# Fitting a nanobody to acyl-CoA-binding protein

This site on acyl-CoA-binding protein posed a problem of mixed chemistry. Leucines and aromatic rings offered surface to bury, but among them lay lysines and glutamates, whose charges are costly to remove from water without a partner. A nanobody had to accommodate both.

All the structures and binding effects described here came from computation, and none was measured.

The target sequence: MTTFEEAAQKVKEFTKKPSNDELLSLYGLYKQGTDGDCNISEPWAVQVEAKAKYNAWNALKGTSKEDAKAKYVALYEQLATKYA

The starting nanobody: QVQLQESGGGLVQPGGSLRLSCAASGFRLWRYDMSWVRQAPGEGREWVSRITSILDSTYYADSVKGRFTIARDNVKNTLYLLMDSLKSDDTAVYYCAREKSDYDPTGEYDYWGQGTQVTVSS

Structure prediction before any mutation:
Amino acid sequence: MTTFEEAAQKVKEFTKKPSNDELLSLYGLYKQGTDGDCNISEPWAVQVEAKAKYNAWNALKGTSKEDAKAKYVALYEQLATKYA
Amino acid sequence: QVQLQESGGGLVQPGGSLRLSCAASGFRLWRYDMSWVRQAPGEGREWVSRITSILDSTYYADSVKGRFTIARDNVKNTLYLLMDSLKSDDTAVYYCAREKSDYDPTGEYDYWGQGTQVTVSS
């Protein structure tokens, strides 16, 4: 069974770049799993990538760290069939 | 093991064009925000352009906007700087640099290439 830490490392090793939405989902779940609920100020709209990252993380408010880590691992397993 | 190797510099007349390449090894370019930074003789390093890891958003210093284009080829694991309408003020050593963190960028770079010389003179 892949741990959260192992999955995070293996995502870095993908040979093909996942889609923007897939990467944002991985980012949001990673931040929720490691830091919990989003605790930063909403970025300015002109900061397009920072805003997208914030939205992906903030949408997960209320998800426990444990659940976010489990969802991260599940998403990694789905993506590994396509991008590993 | 992480390496960045720039190429494509040279001597060019004002108004000319060059394409710089930065071949990366030891990591996947798309994991990191990447920048081009230049250093003119007797000056400090000046940030030129950046491409972000997830959305490929591009940013340019005011001095190069509309003339330079940053691009990334994920298959070749190579970063490019396409330079048009070159001016004498663009004369510098050009470096590619990797952002230190692949999730929450800090504006700090942990790996630099050796640089490639661009000289714009008539």

Each step mutated the template, meaning the best design so far. Numbering is sequential along each chain and follows no antibody scheme.

## The CDR3 loop

Step 1 put aspartate in place of Ser101 and was predicted to improve binding. The serine had no steady partner, whereas the aspartate formed a salt bridge with target Lys12, a likely source of the gain. In the binder's CDR1, Arg28 also settled against target Glu13, and Trp30 gained a hydrogen bond to the backbone of target Phe14. This design became the template.

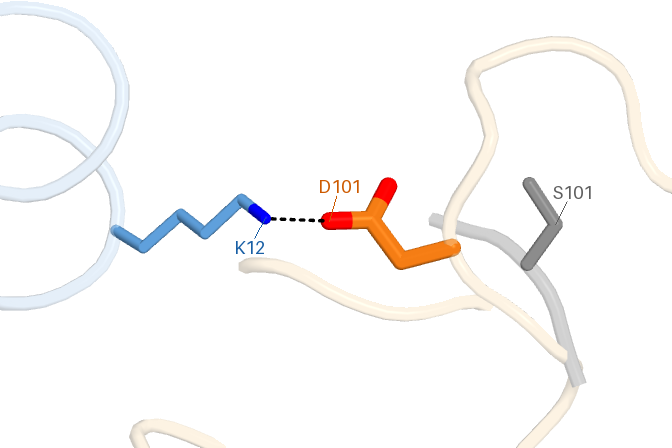
Aspartate (orange) in place of Ser101 (gray), with target Lys12 (blue). Only one of the repeated predictions is pictured each time, with dashes for its possible hydrogen bonds; the text goes by what most predictions agree on, which may be fewer bonds.

With phenylalanine in place of Tyr103, step 2 scored below the template. The ring still lay against target Tyr27 and Tyr30, but the residue's backbone hydrogen bond to target Lys53 disappeared. The hydroxyl may have helped position the loop, and the tyrosine stayed.

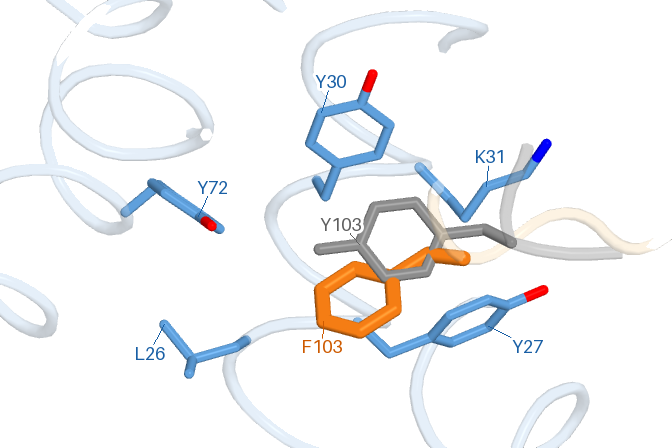
Phenylalanine in place of Tyr103, near target Tyr27, Tyr30 and Lys31.

## CDR1 and CDR2 along the lysine-rich stretch

Step 3 combined serine in place of Arg28 with tyrosine in place of Trp30, and scored far below the template. The arginine had rested on target Glu13, and the tryptophan on target Phe14, Lys17, Pro18 and Leu23. The mutant could not be placed reliably on the target, so its contacts offered no explanation. Both mutations were dropped.

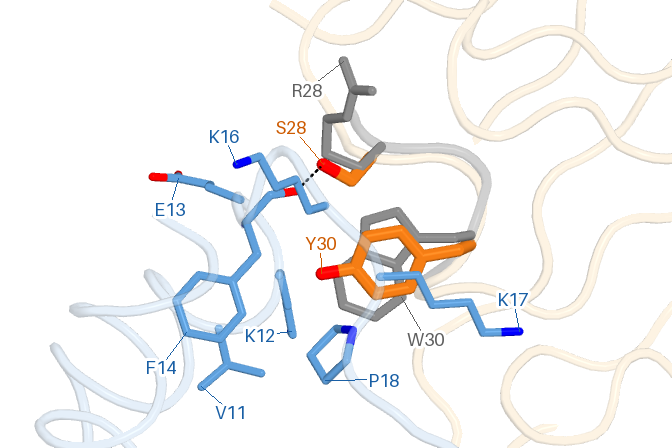
Serine in place of Arg28 and tyrosine in place of Trp30, with target Glu13, Phe14, Lys17 and Pro18.

Glutamate in place of Arg31, in step 4, was expected to reduce affinity sharply. Either side chain leaned on target Lys12, but binder Asp101 now lost its salt bridge to that lysine, and binder Trp30 lost its hydrogen bond. An acid beside a lysine looks attractive, yet this one may have competed with the aspartate already there.

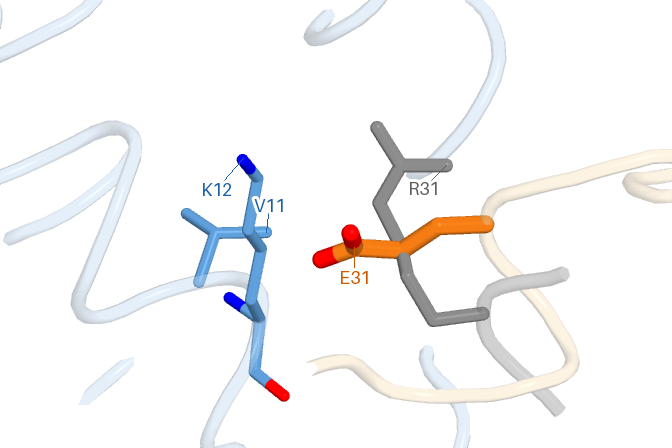
Glutamate in place of Arg31, beside target Val11 and Lys12.

Step 5, lysine in place of Ser53 in CDR2, was predicted to bind more weakly. The backbone hydrogen bond to target Lys17 survived, but the new side chain found no partner, and binder Asp104 lost its salt bridge to target Lys31. Extra positive charge perhaps suited this lysine-rich surface poorly.

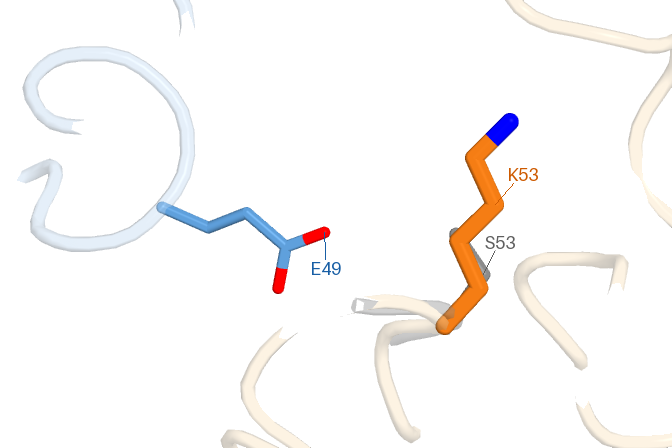
Lysine in place of Ser53, with target Glu49.

In step 6, threonine in place of Arg28 was predicted to impair binding severely. The threonine gave up target Glu13 for Lys12, hydrogen-bonding to its backbone. Meanwhile, binder Trp30 let go of target Phe14 and binder Asp101 lost its salt bridge, losses that probably outweighed the new bond.

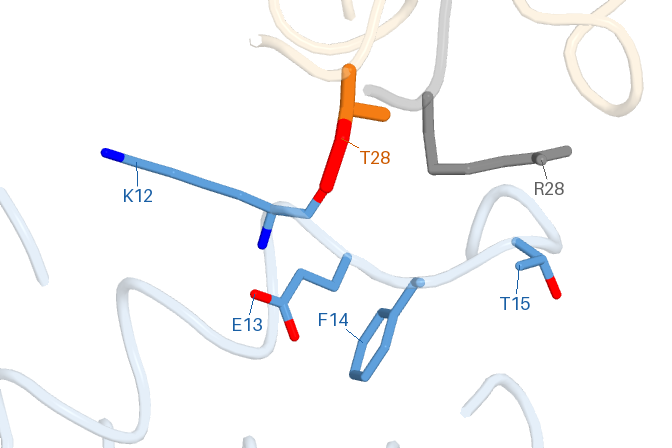
Threonine in place of Arg28, alongside target Lys12 through Thr15.

Step 7 tried serine in place of Arg28 alone, and scored below the template. Contact with target Glu13 gave way to a faint brush with Phe14. Serine presumably lacked the reach and positive charge that suited arginine to a glutamate neighbour.

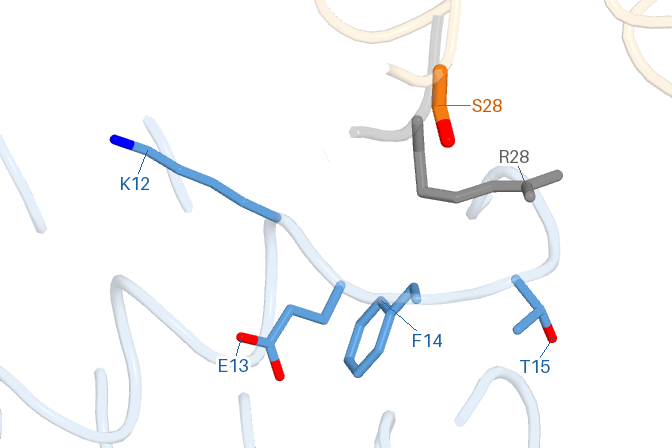
Serine in place of Arg28, alongside target Lys12 through Thr15.

Lysine in place of Tyr32 and valine in place of Ile54, together in step 8, were expected to reduce affinity. The tyrosine had only grazed target Lys12, and the lysine made no lasting contact. Valine preserved isoleucine's contacts, including those with target Leu23, Leu24 and Lys53. Binder Asp101 again lost its salt bridge, a plausible cost that could not be assigned to either mutation.

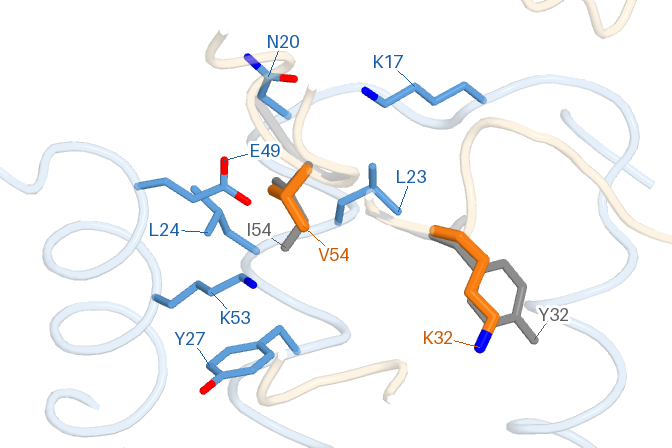
Lysine in place of Tyr32 and valine in place of Ile54, with target Leu23, Leu24, Glu49 and Lys53.

## The rim of the interface

Step 9 paired serine in place of Arg28 with tyrosine in place of Pro105 in CDR3, and was predicted to bind far more weakly. Position 28 exchanged target Glu13 for hydrogen bonds to the backbone of Lys12 and Phe14. Proline had skimmed target Lys53, while tyrosine had no stable contact. The contacts did not explain why the pair fared worse than the serine alone.

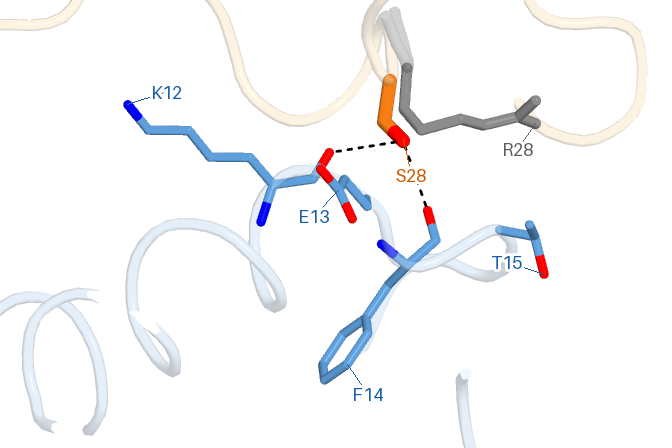
Serine in place of Arg28, near target Lys12, Glu13 and Phe14.

Step 10, with valine in place of Arg28 and histidine in place of Leu55 in CDR2, scored below the template. Valine still touched target Glu13, though without a complementary charge. Histidine traded target Asn20 for Leu24 and added a hydrogen bond to Glu49, while binder Trp30 lost its own hydrogen bond. Either mutation could have been responsible, and the template still carried only the Asp101 mutation.

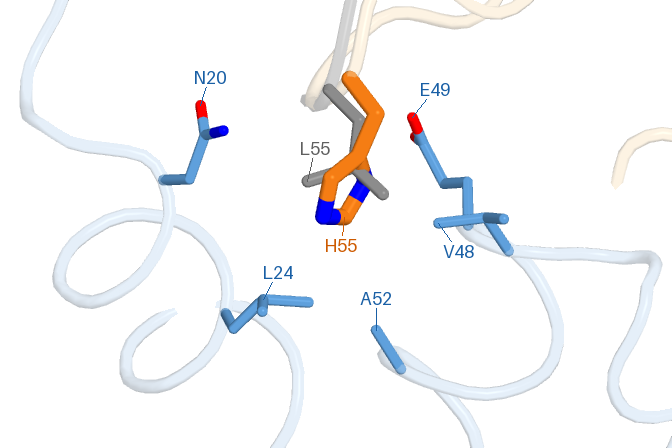
Histidine in place of Leu55, among target Asn20, Leu24, Val48 and Glu49.

Step 11 brought phenylalanine in place of Arg31 and tyrosine in place of Pro105, and was predicted to bind more tightly. Phenylalanine lay against target Lys12 as arginine had, the tyrosine again found no steady partner, and binder Ile54 regained contact with target Glu49. Removing a positive charge beside a lysine might have helped, as might a change in CDR3 flexibility, but neither was isolated. Both mutations entered the template.

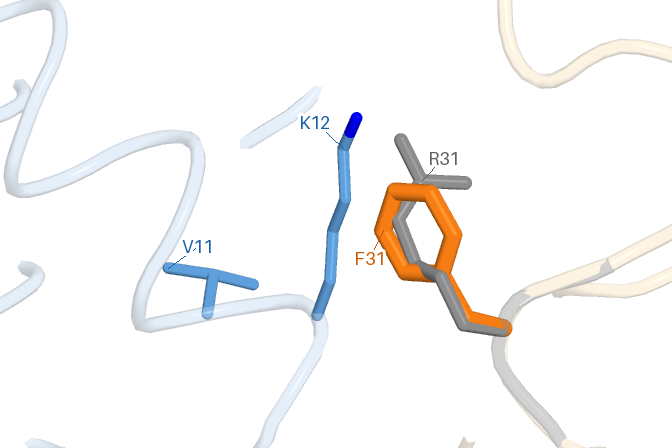
Phenylalanine in place of Arg31, beside target Val11 and Lys12.

## Around the target's Leu23 and Glu49

Tyrosine in place of Trp30 and leucine in place of Ile54, in step 12, were predicted to impair binding greatly. The smaller ring kept its hydrogen bond and its contact with target Lys17, but no longer covered Phe14, Pro18 or Leu23. Leucine reached target Tyr27 but lacked isoleucine's backbone hydrogen bonds to Lys17 and Glu49. Both substitutions looked conservative, yet both loops appeared to fit less well.

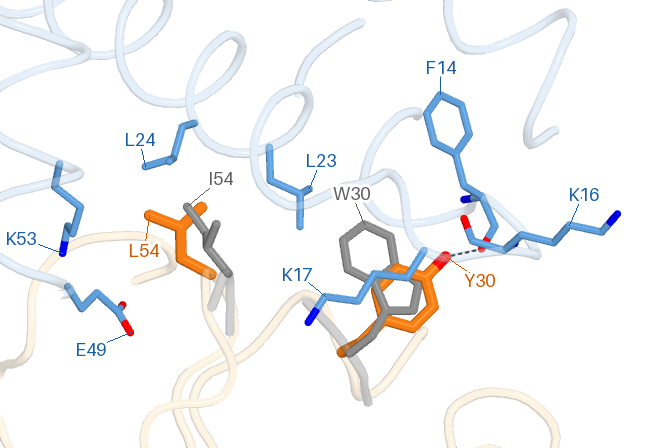
Tyrosine in place of Trp30 and leucine in place of Ile54, with target Phe14, Lys17, Leu23 and Glu49.

Step 13 put tyrosine in place of Ser53 and was expected to enhance affinity. The backbone still bonded to target Lys17, and the ring now rested on target Leu23. CDR2 rearranged its hydrogen bonds: binder Thr52 and Ile54 lost theirs, while the backbone of Leu55 gained one to target Asn20. Burying more nonpolar surface plausibly paid for that exchange, and the tyrosine was carried forward.

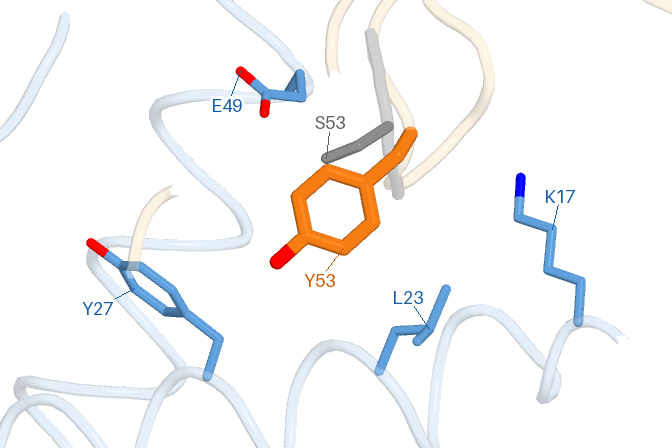
Tyrosine in place of Ser53, with target Lys17, Leu23, Tyr27 and Glu49.

With serine in place of Arg28 and leucine in place of Ile54, step 14 scored below this new template. Arginine had by now spanned target Glu13 and Thr15, whereas serine bonded only to the backbone of Phe14. Leucine kept isoleucine's neighbours, but binder Tyr53 came away from target Leu23 and binder Leu55 lost its bond to Asn20. The cost could have arisen in either loop.

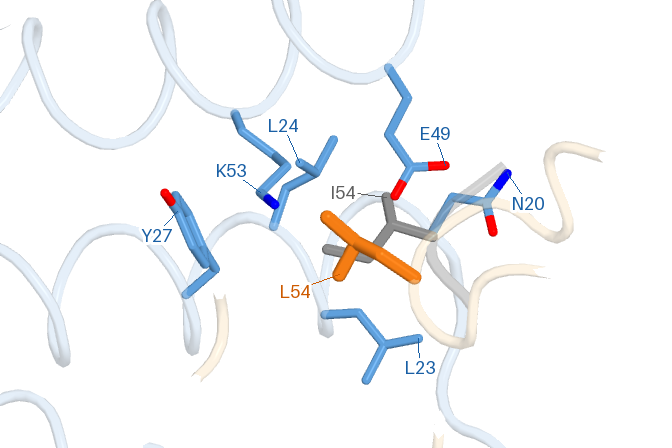
Leucine in place of Ile54, among target Asn20, Leu23, Leu24 and Lys53.

Threonine in place of Ser57, in step 15, scored about level with the template. Either residue only brushed target Glu49, so the added methyl group apparently had little to do. The serine was retained.

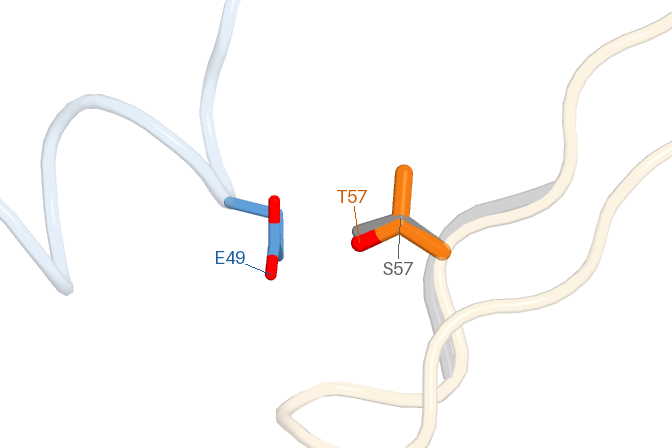
Threonine in place of Ser57, near target Glu49.

## CDR1 and its surroundings

Step 16 tested tyrosine in place of Trp30 alone, and was predicted to bind more weakly. Tyrosine held on to target Phe14 and Lys17 but lost Pro18 and Leu23. Binder Phe31 picked up contact with that leucine, while binder Arg28 left target Glu13. Tryptophan's larger ring system seemed better able to span the patch.

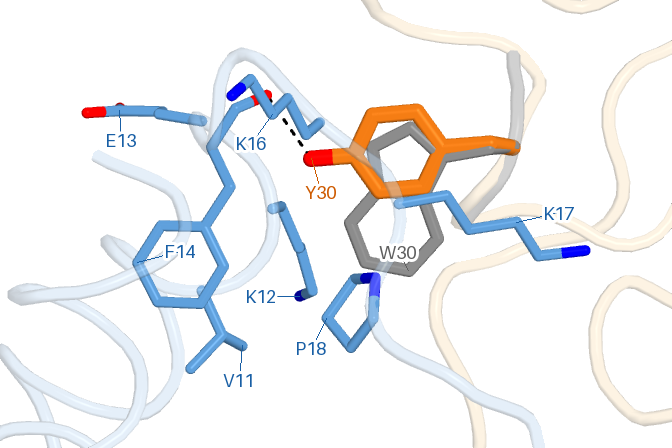
Tyrosine in place of Trp30, with target Phe14, Lys17 and Pro18.

In step 17, asparagine in place of Asp33 left predicted binding about the same. The aspartate had sat near the like charge of target Glu49, and asparagine made no steady contact. That repulsion may have been weak, or its relief offset as binder Asp104 came close to target Asp35. The template kept its aspartate.

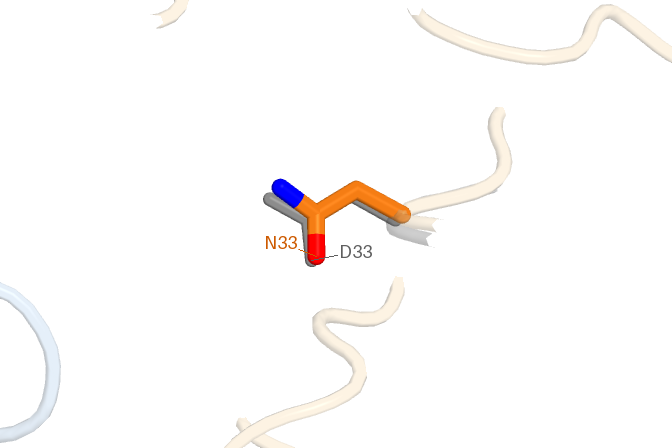
Asparagine in place of Asp33, with no target residue near enough to be drawn.

Glutamine in place of Phe31, in step 18, was expected to reduce affinity greatly. The ring had covered target Val11 and Lys12, whereas glutamine engaged only Lys12, adding hydrogen bonds there. Binder Trp30 lost its bond to target Phe14 and its contact with Leu23, and binder Arg28 lost Glu13. The new polar contacts may have drawn CDR1 out of a better arrangement.

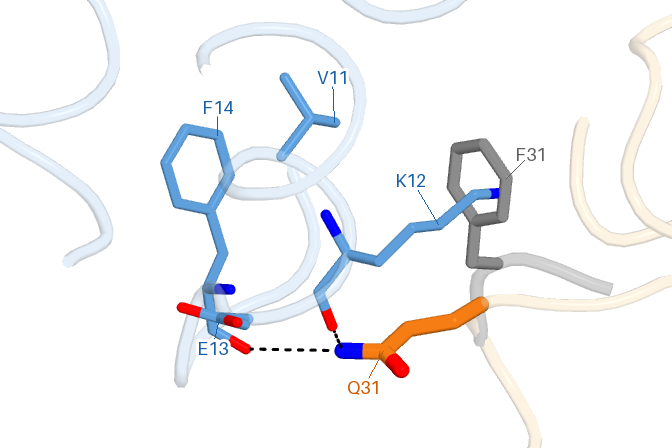
Glutamine in place of Phe31, alongside target Val11 through Phe14.

Step 19 combined arginine in place of Phe31 with threonine in place of Ser57, and scored above the template. Arginine gave up target Val11 but stayed against Lys12, and threonine now sat against target Glu49. Because threonine alone had changed little, the gain probably came from the arginine or from the pairing, though the contacts did not settle which. Both were kept.

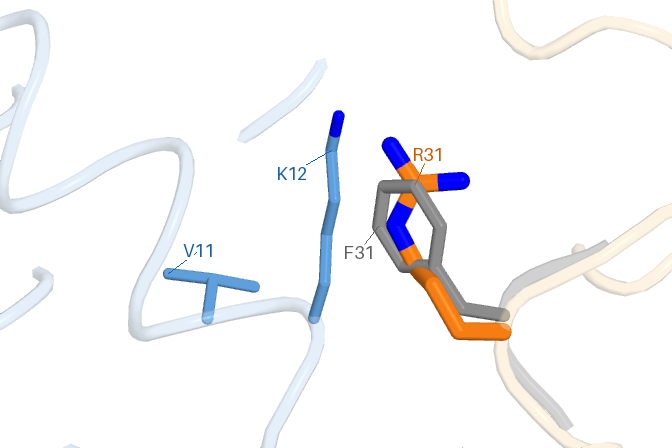
Arginine in place of Phe31, beside target Val11 and Lys12.

## The whole interface

Step 19 gave the best design overall, which scored far above the starting nanobody and had a confidently predicted interface. It differed from the start by Tyr53, Thr57, Asp101 and Tyr105, with position 31 back at its original arginine.

The final nanobody: QVQLQESGGGLVQPGGSLRLSCAASGFRLWRYDMSWVRQAPGEGREWVSRITYILDTTYYADSVKGRFTIARDNVKNTLYLLMDSLKSDDTAVYYCAREKDDYDYTGEYDYWGQGTQVTVSS

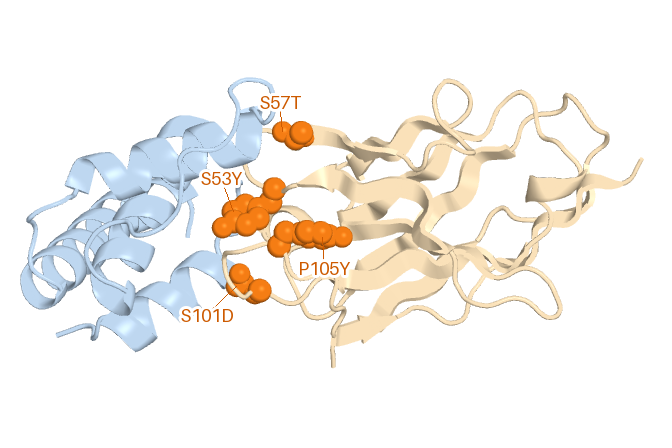
The final complex, with the target in pale blue, the binder in pale orange and the side chains that differ from the start as orange spheres.

The predictions favored a binder that covered the target's nonpolar patches and placed complementary charges around them. The covering came from Trp30 across target Phe14, Pro18 and Leu23, from Tyr53 and Ile54 at the target's leucines, from Leu55 against target Val48, and from Tyr103 against target Tyr27 and Tyr30. Around these, binder Asp56, Asp101 and Asp104 paired with target Lys17, Lys12 and Lys31, respectively, while the long, basic Arg28 reached target Glu13. Binder position 31 accepted arginine or phenylalanine, both able to lay a flat group along a lysine. Thr57 and Tyr105 arrived with other mutations and showed no predicted benefit of their own.

The predictions argued against shorter side chains at binder position 28, a smaller ring at 30, glutamate or glutamine at 31, lysine at 53 and loss of the hydroxyl at 103. They also disfavored new hydrogen bonds gained at the expense of Trp30's fit or Asp101's salt bridge.